A nanobody against a Flavobacteriaceae monooxygenase

The surface this nanobody covers is a patch of helices, loops and strands on an antibiotic biosynthesis monooxygenase from Flavobacteriaceae. Nothing here is measured: the structures are predicted, and every statement about binding is inferred from them.

Target sequence: MIQRIWHGYTAPENAEAYETLLKEDIMPGIANKQIPGYLGMQILRRVSEENQGEIEFITIMNFSKLEDIKGFVGKNYAMANLPEKAVKLMKRYDTQSQHYDIRDQQEY

Starting nanobody: EVQLQASGGGLVQAGGSLRLSCAASRSDVNFYYMGWYRQAPGKQRELVASIDGLGDEKYPDSVKGRFAISRDNAENTVYLQMNSLKPEDTAVYYCNTKDLNDEEFWGQGTQVTVSS

The two are predicted to dock like this:
Amino acid sequence: MIQRIWHGYTAPENAEAYETLLKEDIMPGIANKQIPGYLGMQILRRVSEENQGEIEFITIMNFSKLEDIKGFVGKNYAMANLPEKAVKLMKRYDTQSQHYDIRDQQEY
Amino acid sequence: EVQLQASGGGLVQAGGSLRLSCAASRSDVNFYYMGWYRQAPGKQRELVASIDGLGDEKYPDSVKGRFAISRDNAENTVYLQMNSLKPEDTAVYYCNTKDLNDEEFWGQGTQVTVSS
């Protein structure tokens, strides 16, 4: 199982709108496309006690294998693949995504 | 610099079909937006189809159900399948893309003429 991880940063005033867009539009929209090998998505919002002028979000997409990611985004699979609605809410964002193989997972 | 090459236009009878394609000159760029616009003489350029980085499609009511946009990320190419063509679809069709640095690119256009 491969995780595709992306980081985006909103201005504080856009954070709630972006989180809602992710939960109610982007995540269900991706699921409805029935992408081969796509297993699901987690949405993370950074916990911080400091006001830094931006709010960090992480999306973690799970795929069965790297070839399924190439089928989704193309041969330049490290490049980010973003909807226009999300780009319009960002202050800044990563133009690339990172890919990780899960080697171990334990619950205690 | 990205250059967009649009093709597939031509003369077609009403009720017919055409497939437009638009290829980017570079394969190392990802676009979060690819779209088709059209402009008839004396009119404003208008959107006829768009597809974003996640494959979400948008159509105005005037073409919904008749036109279909698609993209091939391996070839950095966007397509417009136009079915049930009408004389009012006659226009120059332009492809448009936006990359992750918010740079916008336009093709030179391809003429579509639908005869009655």

Numbering runs sequentially along each chain, without an antibody scheme. Every replacement is made in the binder, on the best design so far, called the incumbent.

Round 1. What do D28H and Y32M do in CDR1?

Result: The modelled interaction gets weaker. Binder Y32 lies against target E84 and V87, while D28 only grazes target N76. The variant cannot be placed reliably, so its contacts are unknown. Losing the ring is a plausible cause, though neither replacement is isolated.

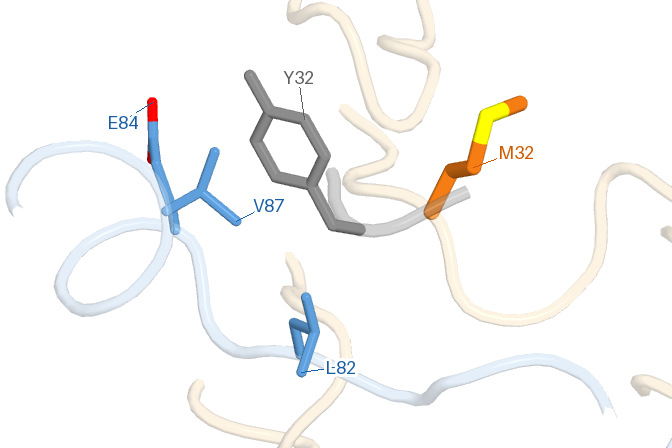
Y32M, laid onto the earlier pose near target L82, E84 and V87, with the old side chain gray, the new orange and the target blue. Here and below, any dashes link polar atoms that lie close in one sampled model; only those that persist from model to model count as bonds in the text.

Round 2. How does D28R fare alongside D102K in CDR3?

Result: Predicted binding is about the same, and the incumbent stays. R28 brushes target M79 in place of N76, and K102 rests on target V87, which D102 hardly reached. Neither new positive charge finds a salt bridge.

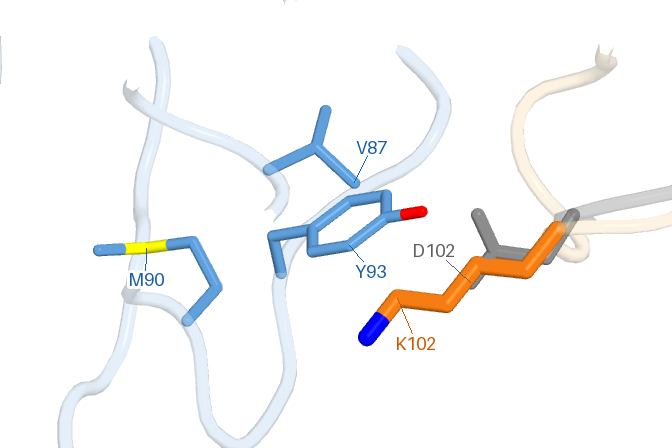
D102K with target V87, M90 and Y93.

Round 3. What follows from S27G and Y32S in CDR1?

Result: The pair is computed to be unfavorable, and its pose is uncertain. Binder S27 bonds to target N76 through backbone, which glycine retains, although it may loosen the loop. Serine at 32 offers little to cover target V87, again suggesting that the ring matters.

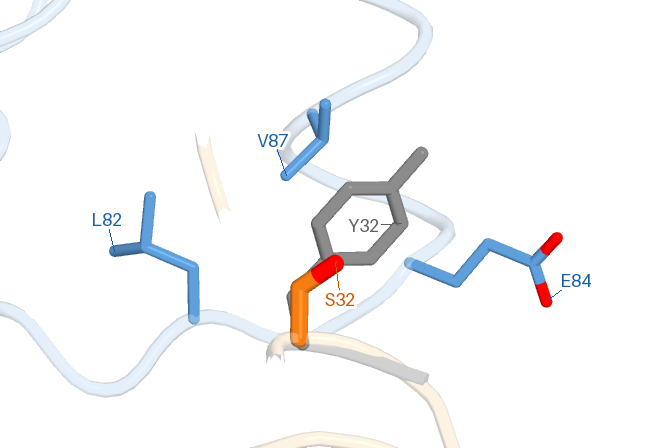
Y32S, laid onto the earlier pose near target L82, E84 and V87.

Round 4. What happens with D56F in CDR2?

Result: The modelled interaction is essentially unchanged, so the incumbent stands. Binder D56 forms a salt bridge with target K33 but sits near the like charge of target D25. F56 trades both for packing against target I26, G29 and P83, and the gains and losses seem to cancel.

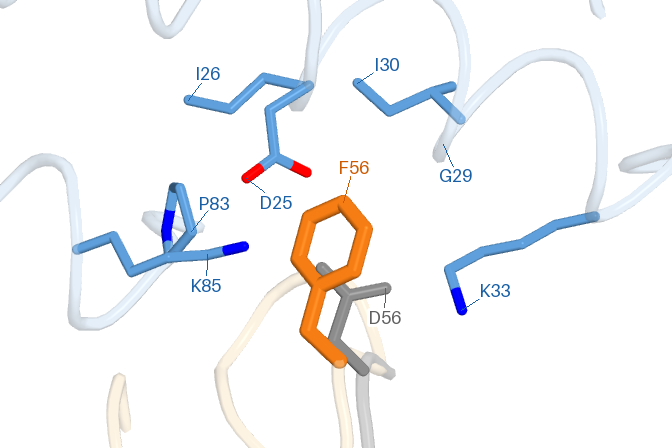
D56F among target D25, I26, G29, K33 and P83.

Round 5. How does D28R do with D52Q in CDR2?

Result: This variant is less likely to bind, by the model, and has no dependable pose. Binder D52 sits against target P83. Since R28 was tolerated in round 2, suspicion falls on the longer, uncharged glutamine.

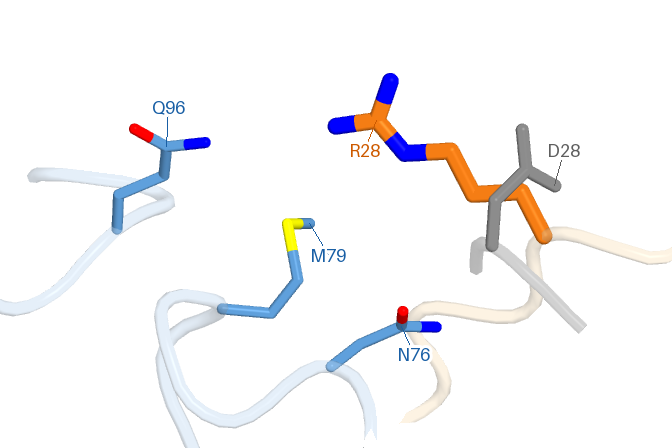
D28R, laid onto the earlier pose near target N76, M79 and Q96.

Round 6. What does Y33L do in CDR1?

Result: It is computed to be unfavorable. Binder Y33 leans on target E84, and with leucine the placement becomes uncertain. This design may rely on the ring's broad surface.

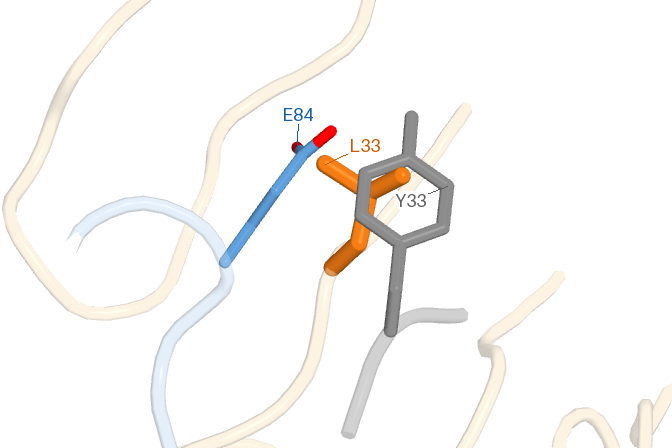
Y33L beside target E84.

Round 7. What comes of S27T in CDR1 with L54F in CDR2?

Result: The modelled interaction gets stronger, and the variant becomes the incumbent. Binder L54 touches target I30, F72, N81 and P83. F54 keeps these, adds I26 and L82, and makes a backbone hydrogen bond to target K33. T27 rests on target K75 in place of the bond to N76, and binder G53 loses its bond to target L82. Fuller occupation of a hydrophobic pocket is a likely explanation, but T27 may contribute.

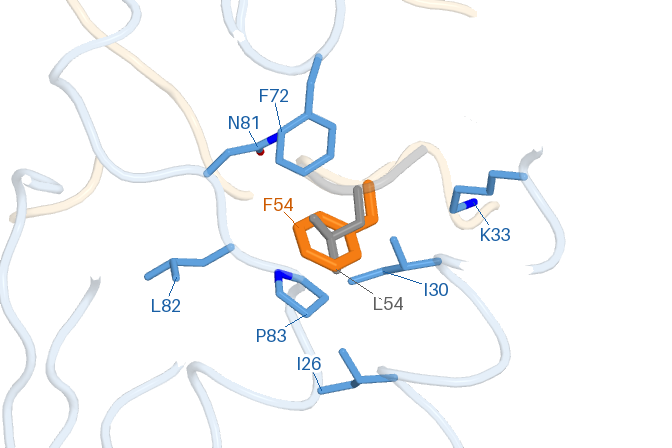
L54F among target I26, I30, K33, F72, L82 and P83.

Round 8. What does D52Q do by itself?

Result: Binding is much less likely, by the model, with no trustworthy pose. In the incumbent, binder D52 contacts target P83 and E84 and hydrogen-bonds to the E84 backbone. Glutamine's extra length and lack of charge probably spoil that fit, consistent with round 5.

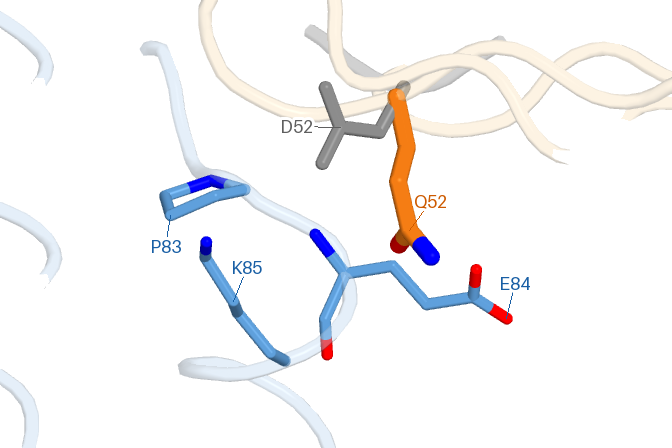
D52Q, laid onto the earlier pose near target P83, E84 and K85.

Round 9. How does D56F fare on the present incumbent?

Result: It is computed to be highly favorable and is carried forward. Binder D56 gives up salt bridges to target K33 and K85, and F56 lies against both lysines as well as I26, G29 and P83. Binder G53 regains its bond to target L82, F54 reaches target M61, and the backbone bond to K33 passes from F54 to G55. The contrast with round 4 suggests that the neighboring phenylalanines cooperate to seat the loop.

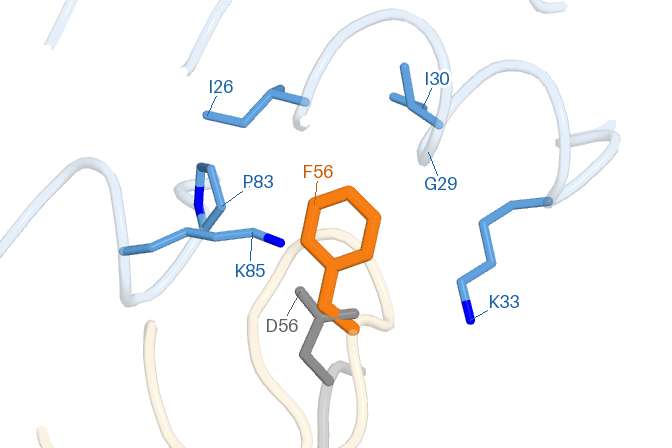
D56F among target I26, G29, K33, P83 and K85.

Round 10. What is the effect of G53W in CDR2?

Result: The modelled interaction gets far weaker, and the pose is unresolved. Binder G53 makes backbone hydrogen bonds to target N81 and L82. So close an approach probably leaves no room for tryptophan.

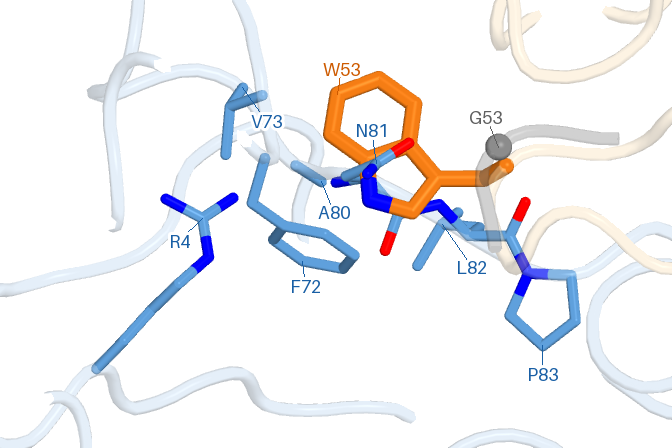
G53W, laid onto the earlier pose near target F72, N81, L82 and P83.

Round 11. What about G55Y in CDR2 with L100V in CDR3?

Result: The variant is more likely to bind, by the model, and takes over as incumbent. Y55 keeps the backbone bond to target K33 and adds packing on K33, I35 and F72. V100 retains target A80, T95 and the backbone bond to Y93, but lets go of M79 and L82. Elsewhere, binder F54 reaches target M41, Y32 reaches L82, and N30 shifts its hydrogen bond from the target's A80 backbone to that of N76. The added aromatic surface may drive the gain, though the replacements are not separated.

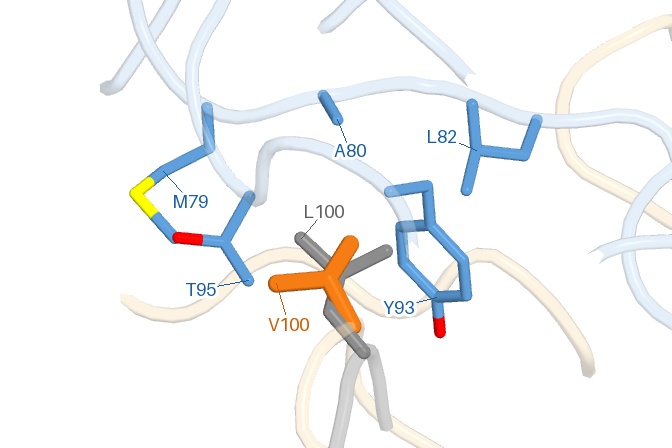
L100V with target M79, A80, L82, Y93 and T95.

Round 12. How do Y32N and F54Y fare together?

Result: They are computed to be strongly unfavorable. Binder N32 loses target L82 and V87 and scarcely meets E84. Y54 keeps only I26 and P83 of the target pocket, and binder D52 stops packing on E84. A hydroxyl is costly to bury among nonpolar side chains, which may explain the retreat, but either replacement could be responsible.

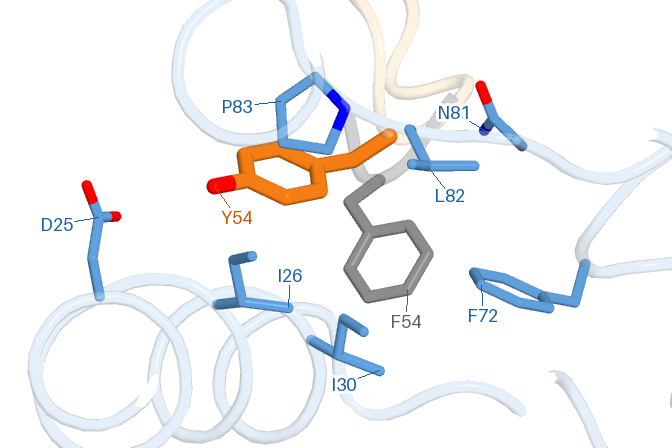
F54Y near target I26, I30, F72, L82 and P83.

Round 13. What do G53Y and V100T bring?

Result: The modelled interaction weakens sharply, leaving no reliable pose. Tyrosine probably crowds binder position 53 against target N81 and L82. Threonine also puts a hydroxyl where valine meets target A80 and T95, and its share is unknown.

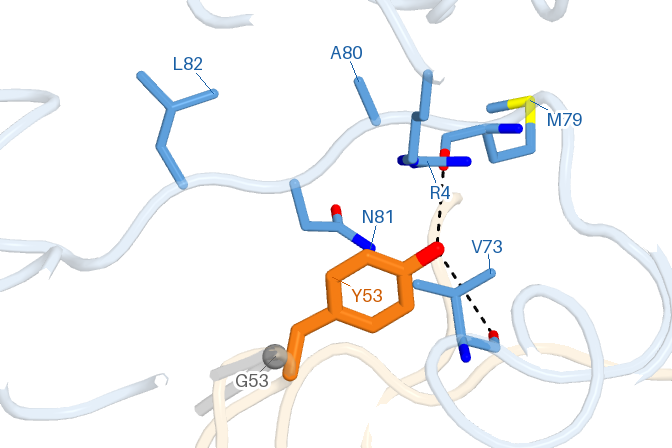
G53Y near target V73, A80, N81 and L82.

Round 14. What does N101M do in CDR3?

Result: Predicted binding hardly moves, and the incumbent remains. Binder N101 skims target T95, whereas M101 settles against both M79 and T95. The extra contact brings no clear benefit here.

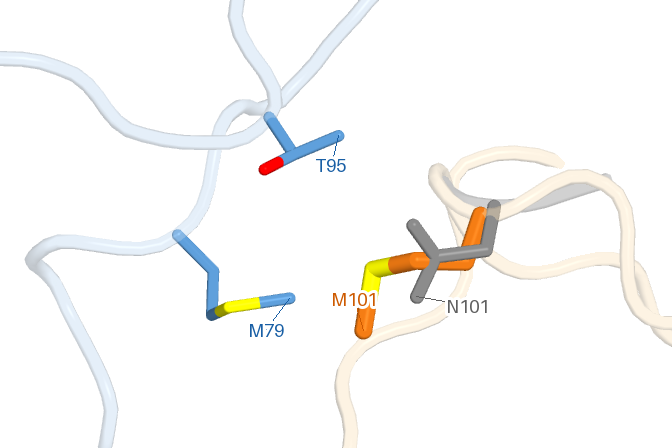
N101M with target M79 and T95.

Round 15. What happens with N30D in CDR1 and G53D in CDR2?

Result: The variant is far less likely to bind, by the model, and cannot be positioned with confidence. Binder N30 bonds to the backbone of target N76 and touches M79; aspartate lacks its hydrogen-donating amide. At 53, even a modest side chain may obstruct the backbone pairing. Either change could account for the loss.

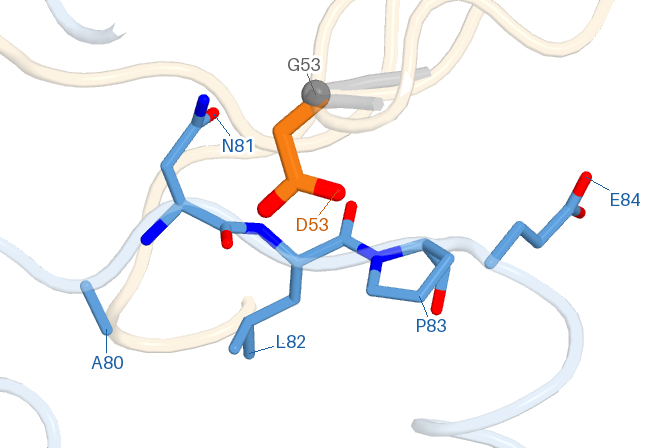
G53D, laid onto the earlier pose near target N81, L82, P83 and E84.

Round 16. How do Y33L and N101M behave in combination?

Result: The pair is computed to be favorable and gives a new incumbent. L33 still contacts target E84, and M101 again covers target M79 and T95. Binder V100 gains target L82 as Y32 releases it, and D52 loses its packing on E84. Since N101M alone was neutral, leucine seems to help in this setting, perhaps jointly with methionine. The contacts do not explain the reversal from round 6.

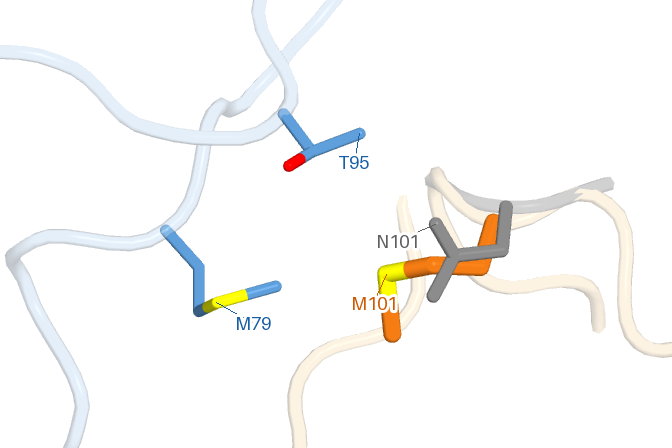
N101M beside target M79 and T95.

Round 17. What does S50G do in CDR2?

Result: The modelled interaction stays about level, and the incumbent is kept. Binder S50 only brushes target E84, and G50 makes no lasting contact, while Y32 regains target L82. The serine appears to contribute little.

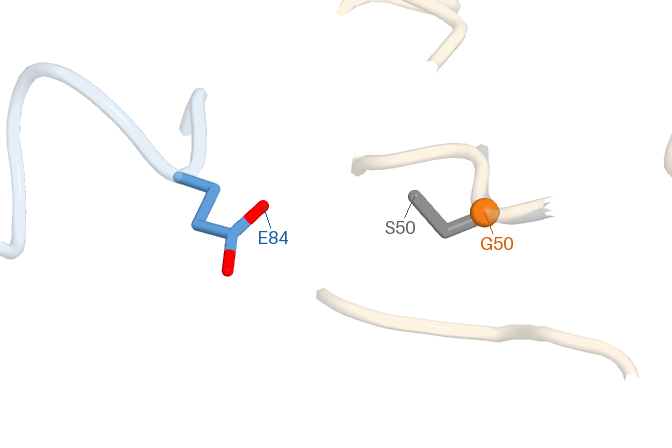
S50G near target E84.

Round 18. What comes of N30E with F56L?

Result: Together they are computed to be very unfavorable, with no settled pose. Glutamate is longer than binder N30 and cannot donate its bond to the target N76 backbone. Leucine offers less surface than F56 spreads over target I26, G29, I30, K33, P83 and K85. The blame cannot be divided.

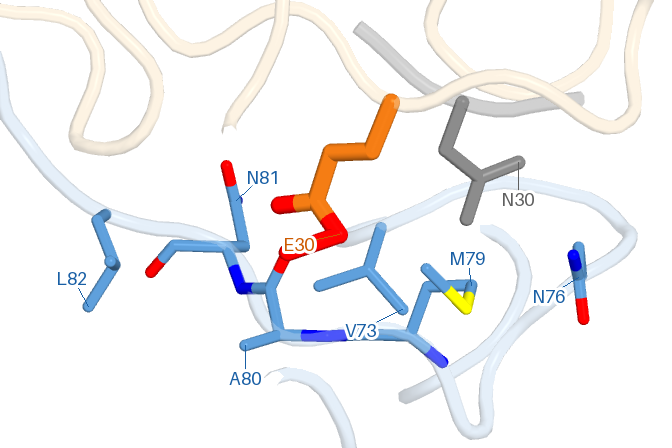
N30E near target N76, M79, A80 and N81.

The best design overall comes from round 16 and carries S27T, Y33L, L54F, G55Y, D56F, L100V and N101M. By the model, it is far more likely to bind than the starting nanobody, and its interface is confidently predicted.

Final nanobody: EVQLQASGGGLVQAGGSLRLSCAASRTDVNFYLMGWYRQAPGKQRELVASIDGFYFEKYPDSVKGRFAISRDNAENTVYLQMNSLKPEDTAVYYCNTKDVMDEEFWGQGTQVTVSS

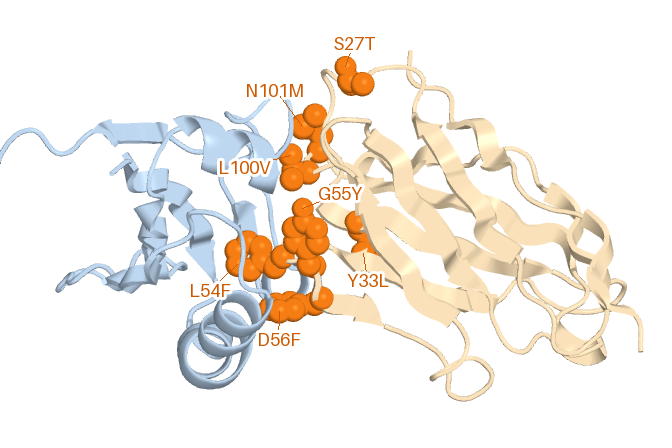
The final complex, with the target pale blue, the binder pale orange and side chains that differ from the start as orange spheres.

The predictions favor an aromatic CDR2 for this target. Binder F54 fills the pocket lined by target I26, I30, M41, M61 and F72, Y55 covers K33 and I35, and F56 spans the surface from I26 to K85. Just before them, the model prefers a short aspartate at 52 and glycine at 53, holding the loop against the target backbone from N81 to E84.

Around this core, the predictions favor keeping binder N30 at target N76 and Y32 over E84 and V87, although both were only changed in pairs. Nonpolar side chains at binder 100 and 101 suit target M79, A80, L82 and T95, and leucine at 33 helps only in the later setting. Binder K58 forms a salt bridge with target E84 and framework N73 bonds to the F72 backbone, but neither is tested. The predictions argue against any of the side chains tried at 53 and against glutamine at 52, and less decisively against a hydroxyl on ring 54, an acid at 30 or loss of the ring at 32 or 56.